The target is a four helix bundle protein from the Parcubacteria group.

Target sequence: MDAQKTANSEKYHERLHRVMDEYVHLVYDVSRSFPKEEQYGATSQLRRASLSIILNYVEGYARQRTAVHKNFLEISYGSLKESSYLTTFACSEKWLLKNDLAHLQVLEGEIGAMLWGILRNM

Starting binder sequence: MTKEERFQKLLKIFVRAVATNNEQGEELAREVLVEALGELLIGKSKEEQEEYLERVRKKLEEKVDDEGKRERVMKEVRRELKKELRKRRRERAQ

Structure prediction before any mutation:
């Protein structure tokens, strides 16, 4: 039981980490085409928000106390919402193509569902 | 990127949303997939349209086990593609 439970948790963790990494890389890729004047504005804010998703996720799993772990996961979830707003905003400004927004939103949805799955069981 | 390559990428994104029960992501992904299909299929025969729809069905079968869900999703794609092609025909006639 403990070995099977640990293996299942590791696969869930590995998948979520992979999707978060995939998302951050896509954010960096699509934001290369944002206007130069946004280099220290929306581009910087979006990239920071997207990185914060995976960084807070990883930090949470480095903590031993469940309450501290949960807090980092909640911060990760909040960063996802911030990133989601910024990608939608970028699309509305026509800096980001609708096809790329569709891809980003699919990844955002997966991350959100998996983070919620963890948080509701904590 | 060619129209065929764009279709293949958008199909993967769409099927991923369906397979993970991502209803909100599925909506935008379906929209852009249907637009890509419309671009590819405008002026094409019904047989050519069915070939592409069969490719969508097969990709769904690879990732989505629920036959009822696959059937509902395919009905939605067919309905939206008909609307997209009708729209594009009107635009070309002007």

All structures here are computed, so read every effect on binding as a prediction rather than a measurement.

## Round 1: L28Y and E35Q

In the binder's second helix, Leu28 rests against target Lys98, Leu101 and Ala102, and Glu35 forms a salt bridge with Lys98. Do L28Y and E35Q diminish binding?

Yes, predicted binding falls sharply, and no reliable pose emerges. Tyrosine may crowd the interface and glutamine gives up a charge pair, but their effects cannot be separated.

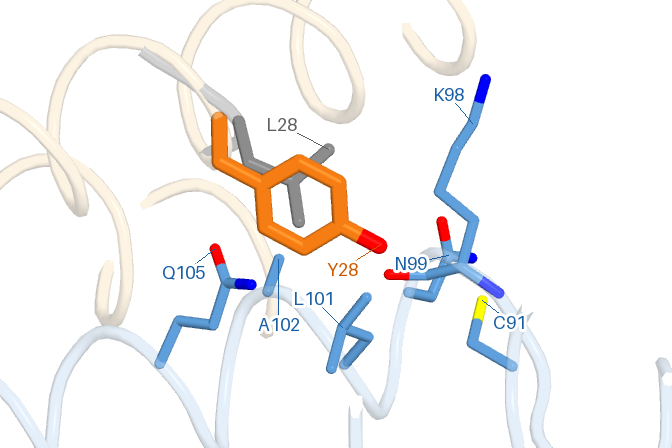
L28Y on the earlier pose near target Lys98, Leu101 and Ala102, with the old side chain gray, the new one orange and target residues blue. Here and below, any dashes link polar atoms that lie close in one sampled model; the text counts only contacts that most of the models share.

## Round 2: Q24E and V32I

Also in helix 2, Gln24 has no lasting target contact, while Val32 touches target Lys98 and Asn99. How do Q24E and V32I affect affinity?

Predicted affinity decreases greatly, and the binder cannot be placed with confidence. Either the added charge or the larger side chain could be responsible.

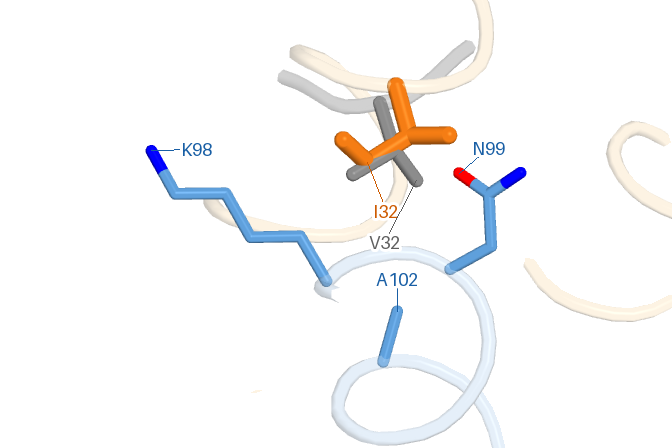
V32I beside target Lys98, Asn99 and Ala102.

## Round 3: E31L

Glu31, in helix 2, makes a salt bridge with target Lys98. Which way does E31L shift affinity?

Downward, in the prediction. The binder adopts a different pose, with Leu31 against target His17, suggesting that the charge pair helps hold it in place.

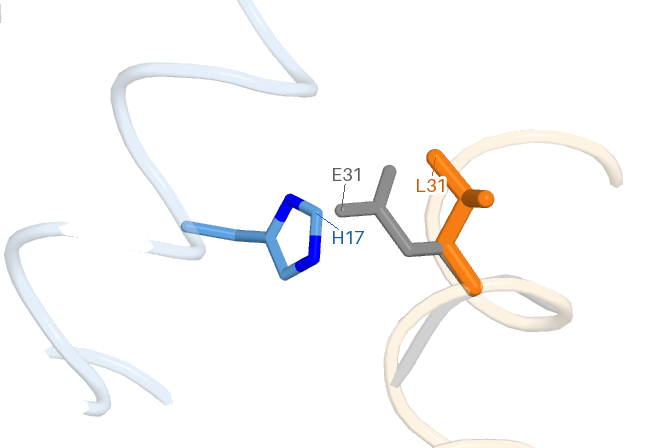
E31L near target His17, with the old binder laid onto the new pose.

## Round 4: A17E

Ala17, in the binder's first helix, sits against target Val106. Which binds more strongly, A17E or the working design?

The working design, by a wide predicted margin. The variant finds no dependable pose, probably because a larger, charged side chain suits this close hydrophobic contact poorly.

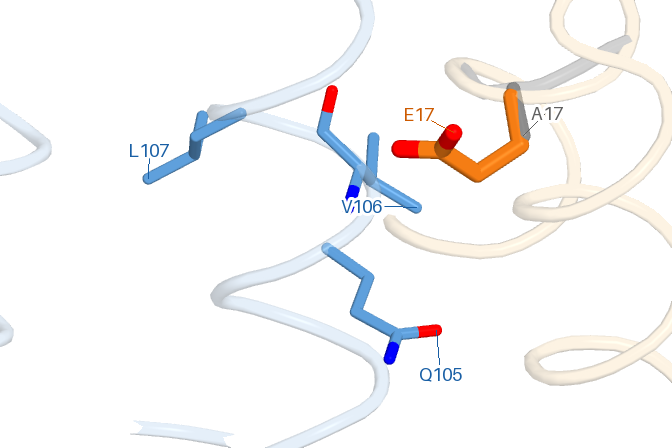
A17E on the earlier pose near target Gln105, Val106 and Leu107.

## Round 5: I13V and E31Y

Ile13, in helix 1, touches target His103 and Val106, and Glu31 pairs with target Lys98. Do I13V and E31Y weaken binding?

No, predicted binding is about the same, and the working design stays. Val13 keeps isoleucine's contacts, Tyr31 only grazes Lys98, and binder Glu35 loses its salt bridge. Those charge pairs therefore seem dispensable in this combination.

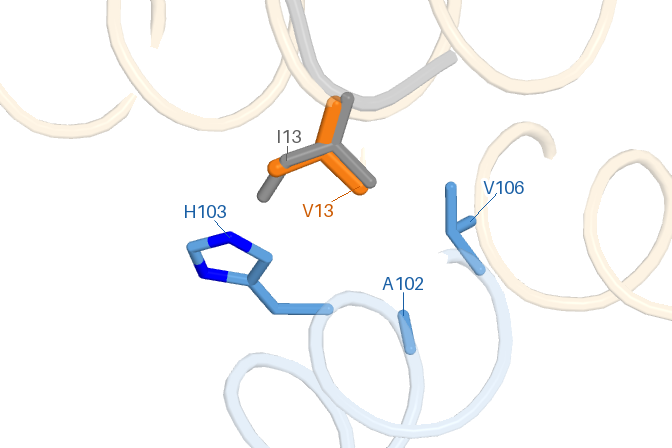
I13V beside target Ala102, His103 and Val106.

## Round 6: T20R and L28A

Thr20, in helix 1, touches target Glu110, and Leu28 lies against target Lys98, Leu101 and Ala102. What do T20R and L28A do to affinity?

Predicted affinity increases, and both mutations enter the working design. Arg20 forms a salt bridge with Glu110, though it approaches the like charge of target Arg15. Ala28 retains only Ala102, which binder Val32 now also reaches. The charge pair, a closer fit or both could explain the gain.

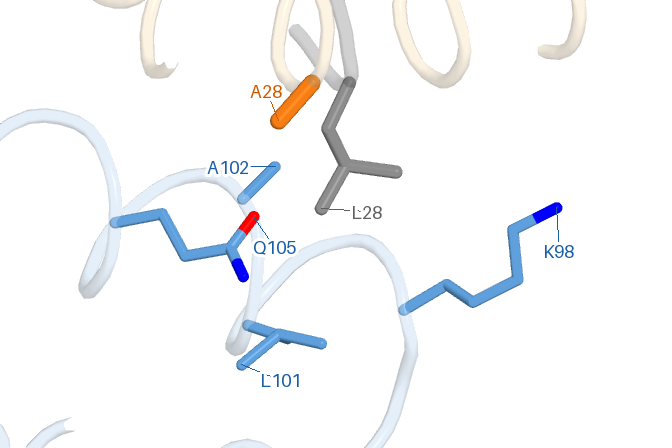
L28A beside target Lys98, Leu101, Ala102 and Gln105.

## Round 7: I13Y

Ile13 rests on target His103 and Val106. In which direction does I13Y move affinity?

Steeply downward, by prediction. Tyr13 hydrogen-bonds to His103 but leaves Val106. Binder Val32 loses target Asn99, while Ala28 gains target Gln105. In this setting, the ring may disturb how the helices sit.

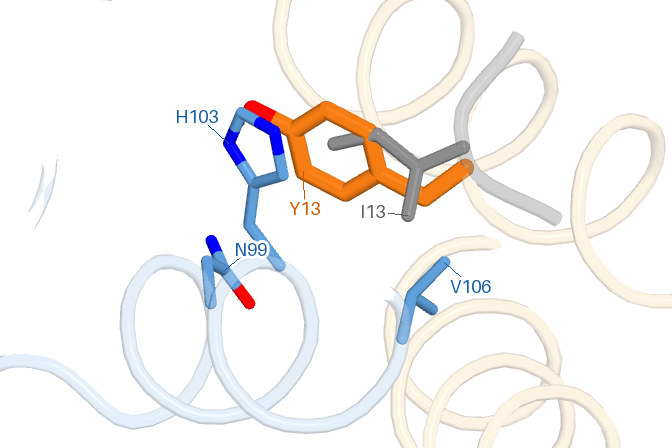
I13Y beside target Asn99, His103 and Val106.

## Round 8: K9I and I13V

In helix 1, Lys9 brushes target His103, and Ile13 contacts His103 and Val106. How does a variant with K9I and I13V rank against the working design?

Its predicted binding is far weaker, with no trustworthy pose. Val13 was tolerated in round 5, which casts suspicion on K9I, but the surrounding sequence has changed since then.

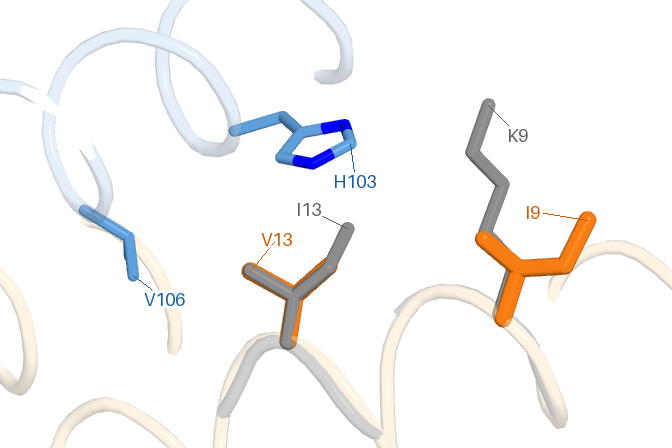
K9I and I13V on the earlier pose near target His103 and Val106.

## Round 9: A17G

Binder Ala17 presents its methyl group to target Val106. Is binding diminished by A17G?

No, predicted binding is essentially unchanged, and the working design keeps alanine. Gly17 hardly reaches Val106, so the methyl group apparently contributes little.

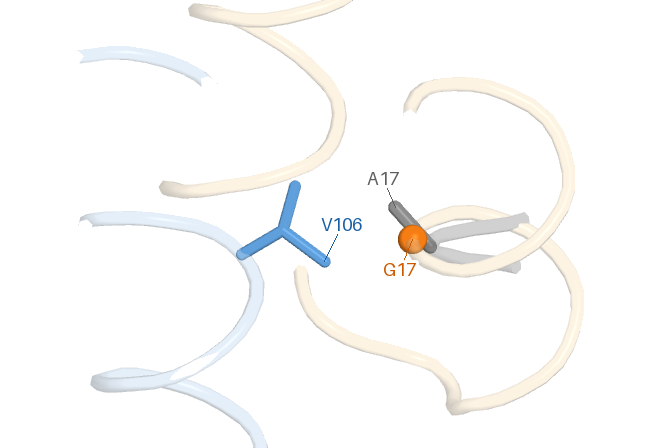
A17G beside target Val106.

## Round 10: D65E

Asp65 lies in a binder loop and makes no persistent target contact. What effect does D65E have on affinity?

No discernible effect is predicted, and the mutation is not kept. Glu65 preserves the charge and likewise stays clear of the target.

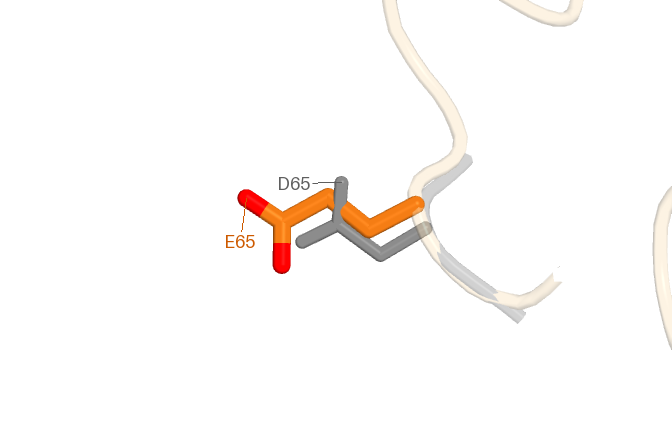
D65E, with no target residue close enough to draw.

## Round 11: A17M and A28I

Binder Ala17 touches target Val106, and Ala28 touches target Ala102. Where do A17M and A28I send affinity?

Far down, in the prediction, with no settled pose. Both add bulk where the proteins approach closely, so crowding at either site is plausible.

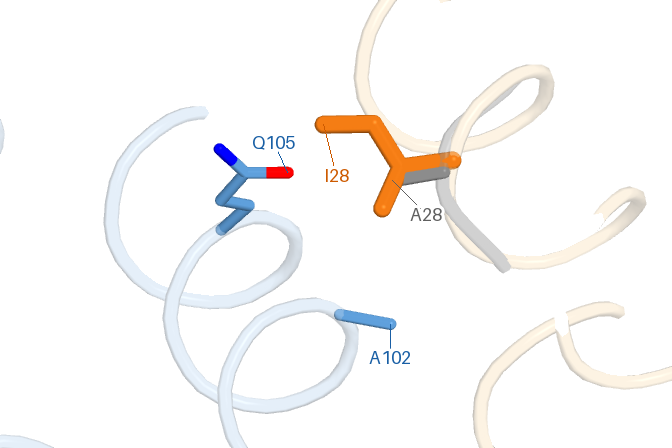
A28I on the earlier pose near target Ala102 and Gln105.

## Round 12: L10N

Leu10, in helix 1, leans on target Asn99. Which is the stronger binder, L10N or the working design?

The variant is predicted to be stronger and becomes the working design. Asn10 makes only slight contact with Asn99, while binder Arg6 now lies against it. A polar side chain may suit this polar patch better, although the contacts do not clearly explain the gain.

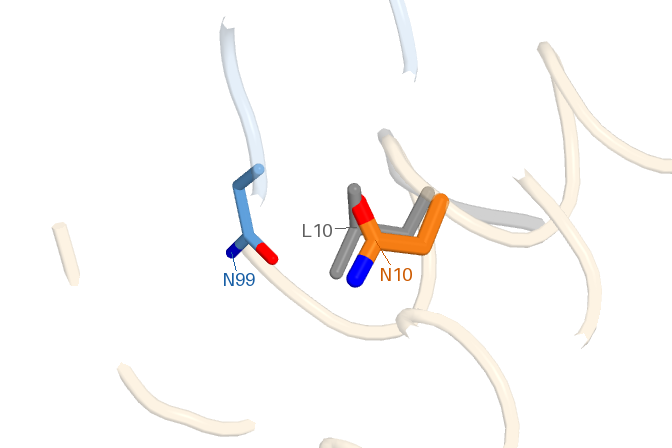
L10N beside target Asn99.

## Round 13: A28M

Binder Ala28 now meets target Ala102 and Gln105. Does A28M reduce binding?

Yes, predicted binding is reduced. Met28 keeps Ala102 but loses Gln105. Tested alone, this mutation supports the idea that position 28 prefers a small side chain.

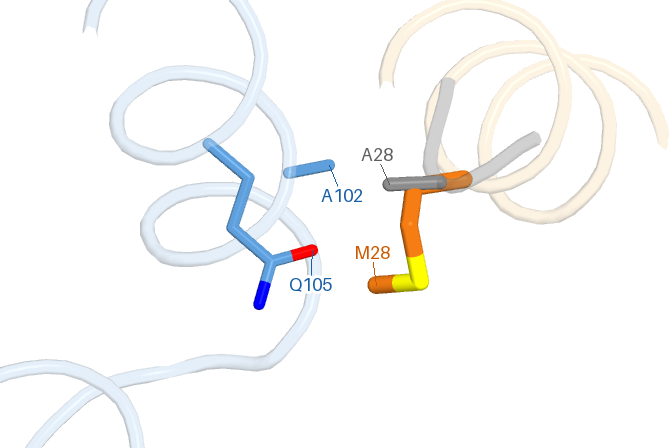
A28M beside target Ala102 and Gln105.

## Round 14: G25A

Gly25, in helix 2, lightly touches target Gln105 and Val106. How does affinity respond to G25A?

Predicted affinity drops heavily, and no convincing pose remains. There may be no room here for even a methyl group.

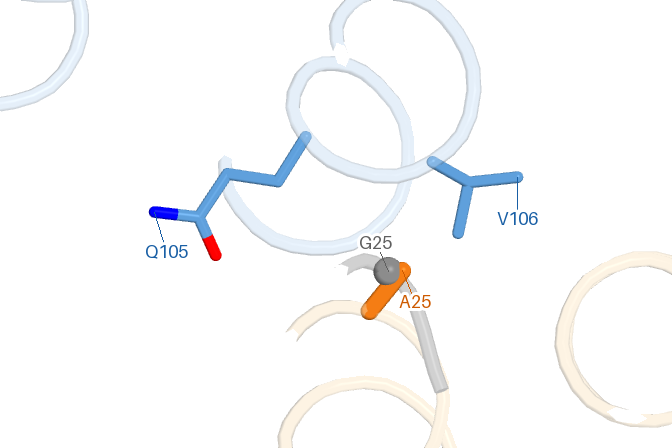
G25A beside target Gln105 and Val106.

## Round 15: I13Y

With Asn10 in the binder, Ile13 contacts target Ala102 and His103. Which way does I13Y shift affinity in this setting?

Upward, by prediction, and Tyr13 joins the working design. Its ring spans target His103, Val106 and Leu107. Binder Lys9 settles against His103 and Asn10 hydrogen-bonds to it, while Arg16 loses contact with Val106.

The only sequence difference from the round 7 variant is L10N. Asparagine may let the helix sit so that the ring fits, which shows how a mutation's value can depend on its neighbors.

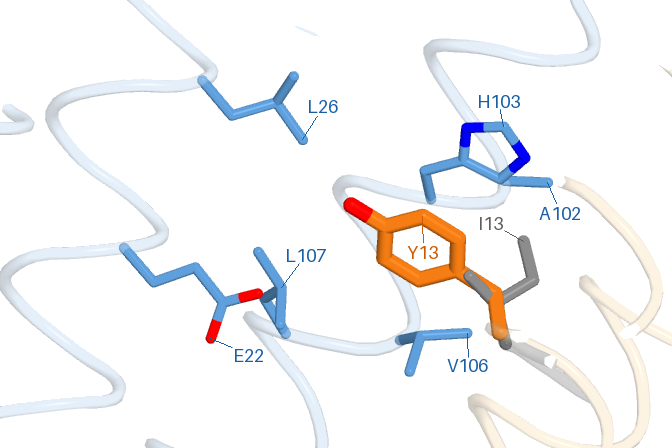
I13Y among target Glu22, Leu26, His103, Val106 and Leu107.

## Round 16: Y13A

Binder Tyr13 covers target His103, Val106 and Leu107. Which binds better, Y13A or the working design?

The working design is predicted to bind far better. Ala13 scarcely reaches His103 and Val106, probably leaving the ring's space unfilled.

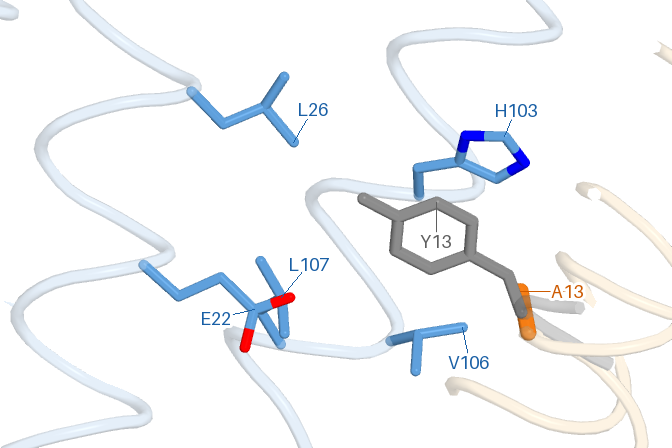
Y13A near target His103, Val106 and Leu107.

## Round 17: N10L and Y13K

Binder Asn10 hydrogen-bonds to target Asn99 and His103, while Tyr13 lies across His103, Val106 and Leu107. Is binding diminished by N10L with Y13K?

Yes, the predicted loss is large, and the pose is uncertain. Leucine cannot make asparagine's side-chain hydrogen bonds, and lysine brings charge to a largely hydrophobic patch. Either could matter.

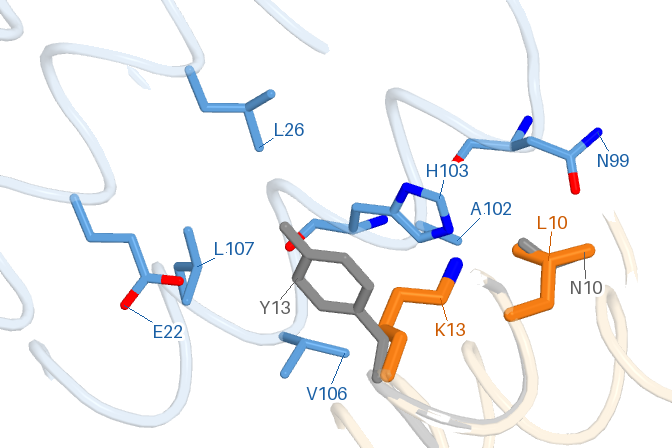
N10L and Y13K on the earlier pose near target Asn99, His103, Val106 and Leu107.

## Round 18: R16I and A28S

Arg16, in helix 1, forms salt bridges with target Glu22 and Glu110, and Ala28 touches target Ala102 and Gln105. How do R16I and A28S affect affinity?

Predicted affinity decreases greatly. Ile16 trades the salt bridges for contact with Val106, while Ser28 keeps Ala102 and hydrogen-bonds to Gln105. Binder Lys12 and Tyr13 pick up target Glu22, and Glu31 no longer packs against target Lys98. Losing the arginine is a likely cause, though neither mutation is tested alone.

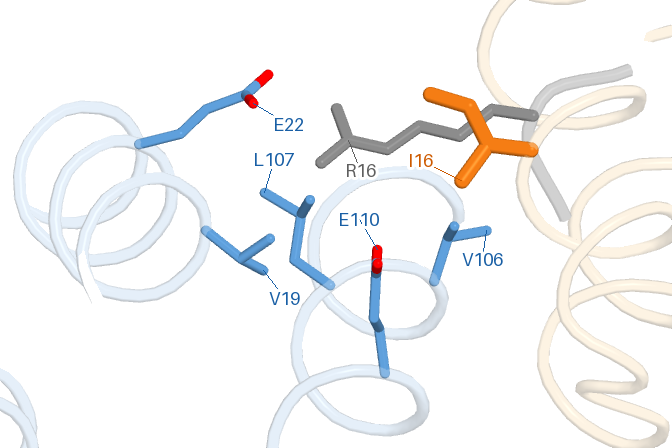
R16I near target Glu22, Val106 and Glu110.

## What this target wants

The best design comes from round 15 and carries L10N, I13Y, T20R and L28A. It is predicted to bind far more strongly than the starting binder, with a confidently modeled interface.

Final binder sequence: MTKEERFQKNLKYFVRAVARNNEQGEEAAREVLVEALGELLIGKSKEEQEEYLERVRKKLEEKVDDEGKRERVMKEVRRELKKELRKRRRERAQ

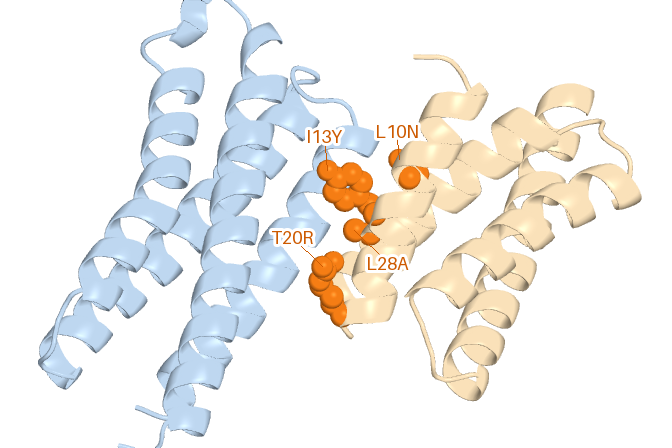
The final complex, with the target pale blue, the binder pale orange and the mutated side chains as orange spheres.

On the binder's first helix, the predictions favor tyrosine at position 13 over target His103, Val106 and Leu107, provided position 10 is the asparagine that hydrogen-bonds to target Asn99 and His103. Binder Arg6 and Lys9 flank this pair. They also favor keeping Arg16 opposite target Glu22 and Glu110. Arg20 arrives in a favorable pair of mutations, but its own value is uncertain: in the final model it lies near target Arg15 without its earlier salt bridge.

Where the helices approach the target closely, the predictions favor small residues: alanine or glycine at binder position 17, glycine at 25 and alanine at 28. Binder Asn22, in the connecting loop, hydrogen-bonds to the backbone of target Val106. On helix 2, Val32 supplies packing, and Glu31 and Glu35 pair with target Lys98, although one variant fares about as well without those salt bridges.

The modeled results argue against adding bulk at 17, 25 or 28, placing leucine at 31, shrinking 13 to alanine, or combining Tyr13 with Leu10.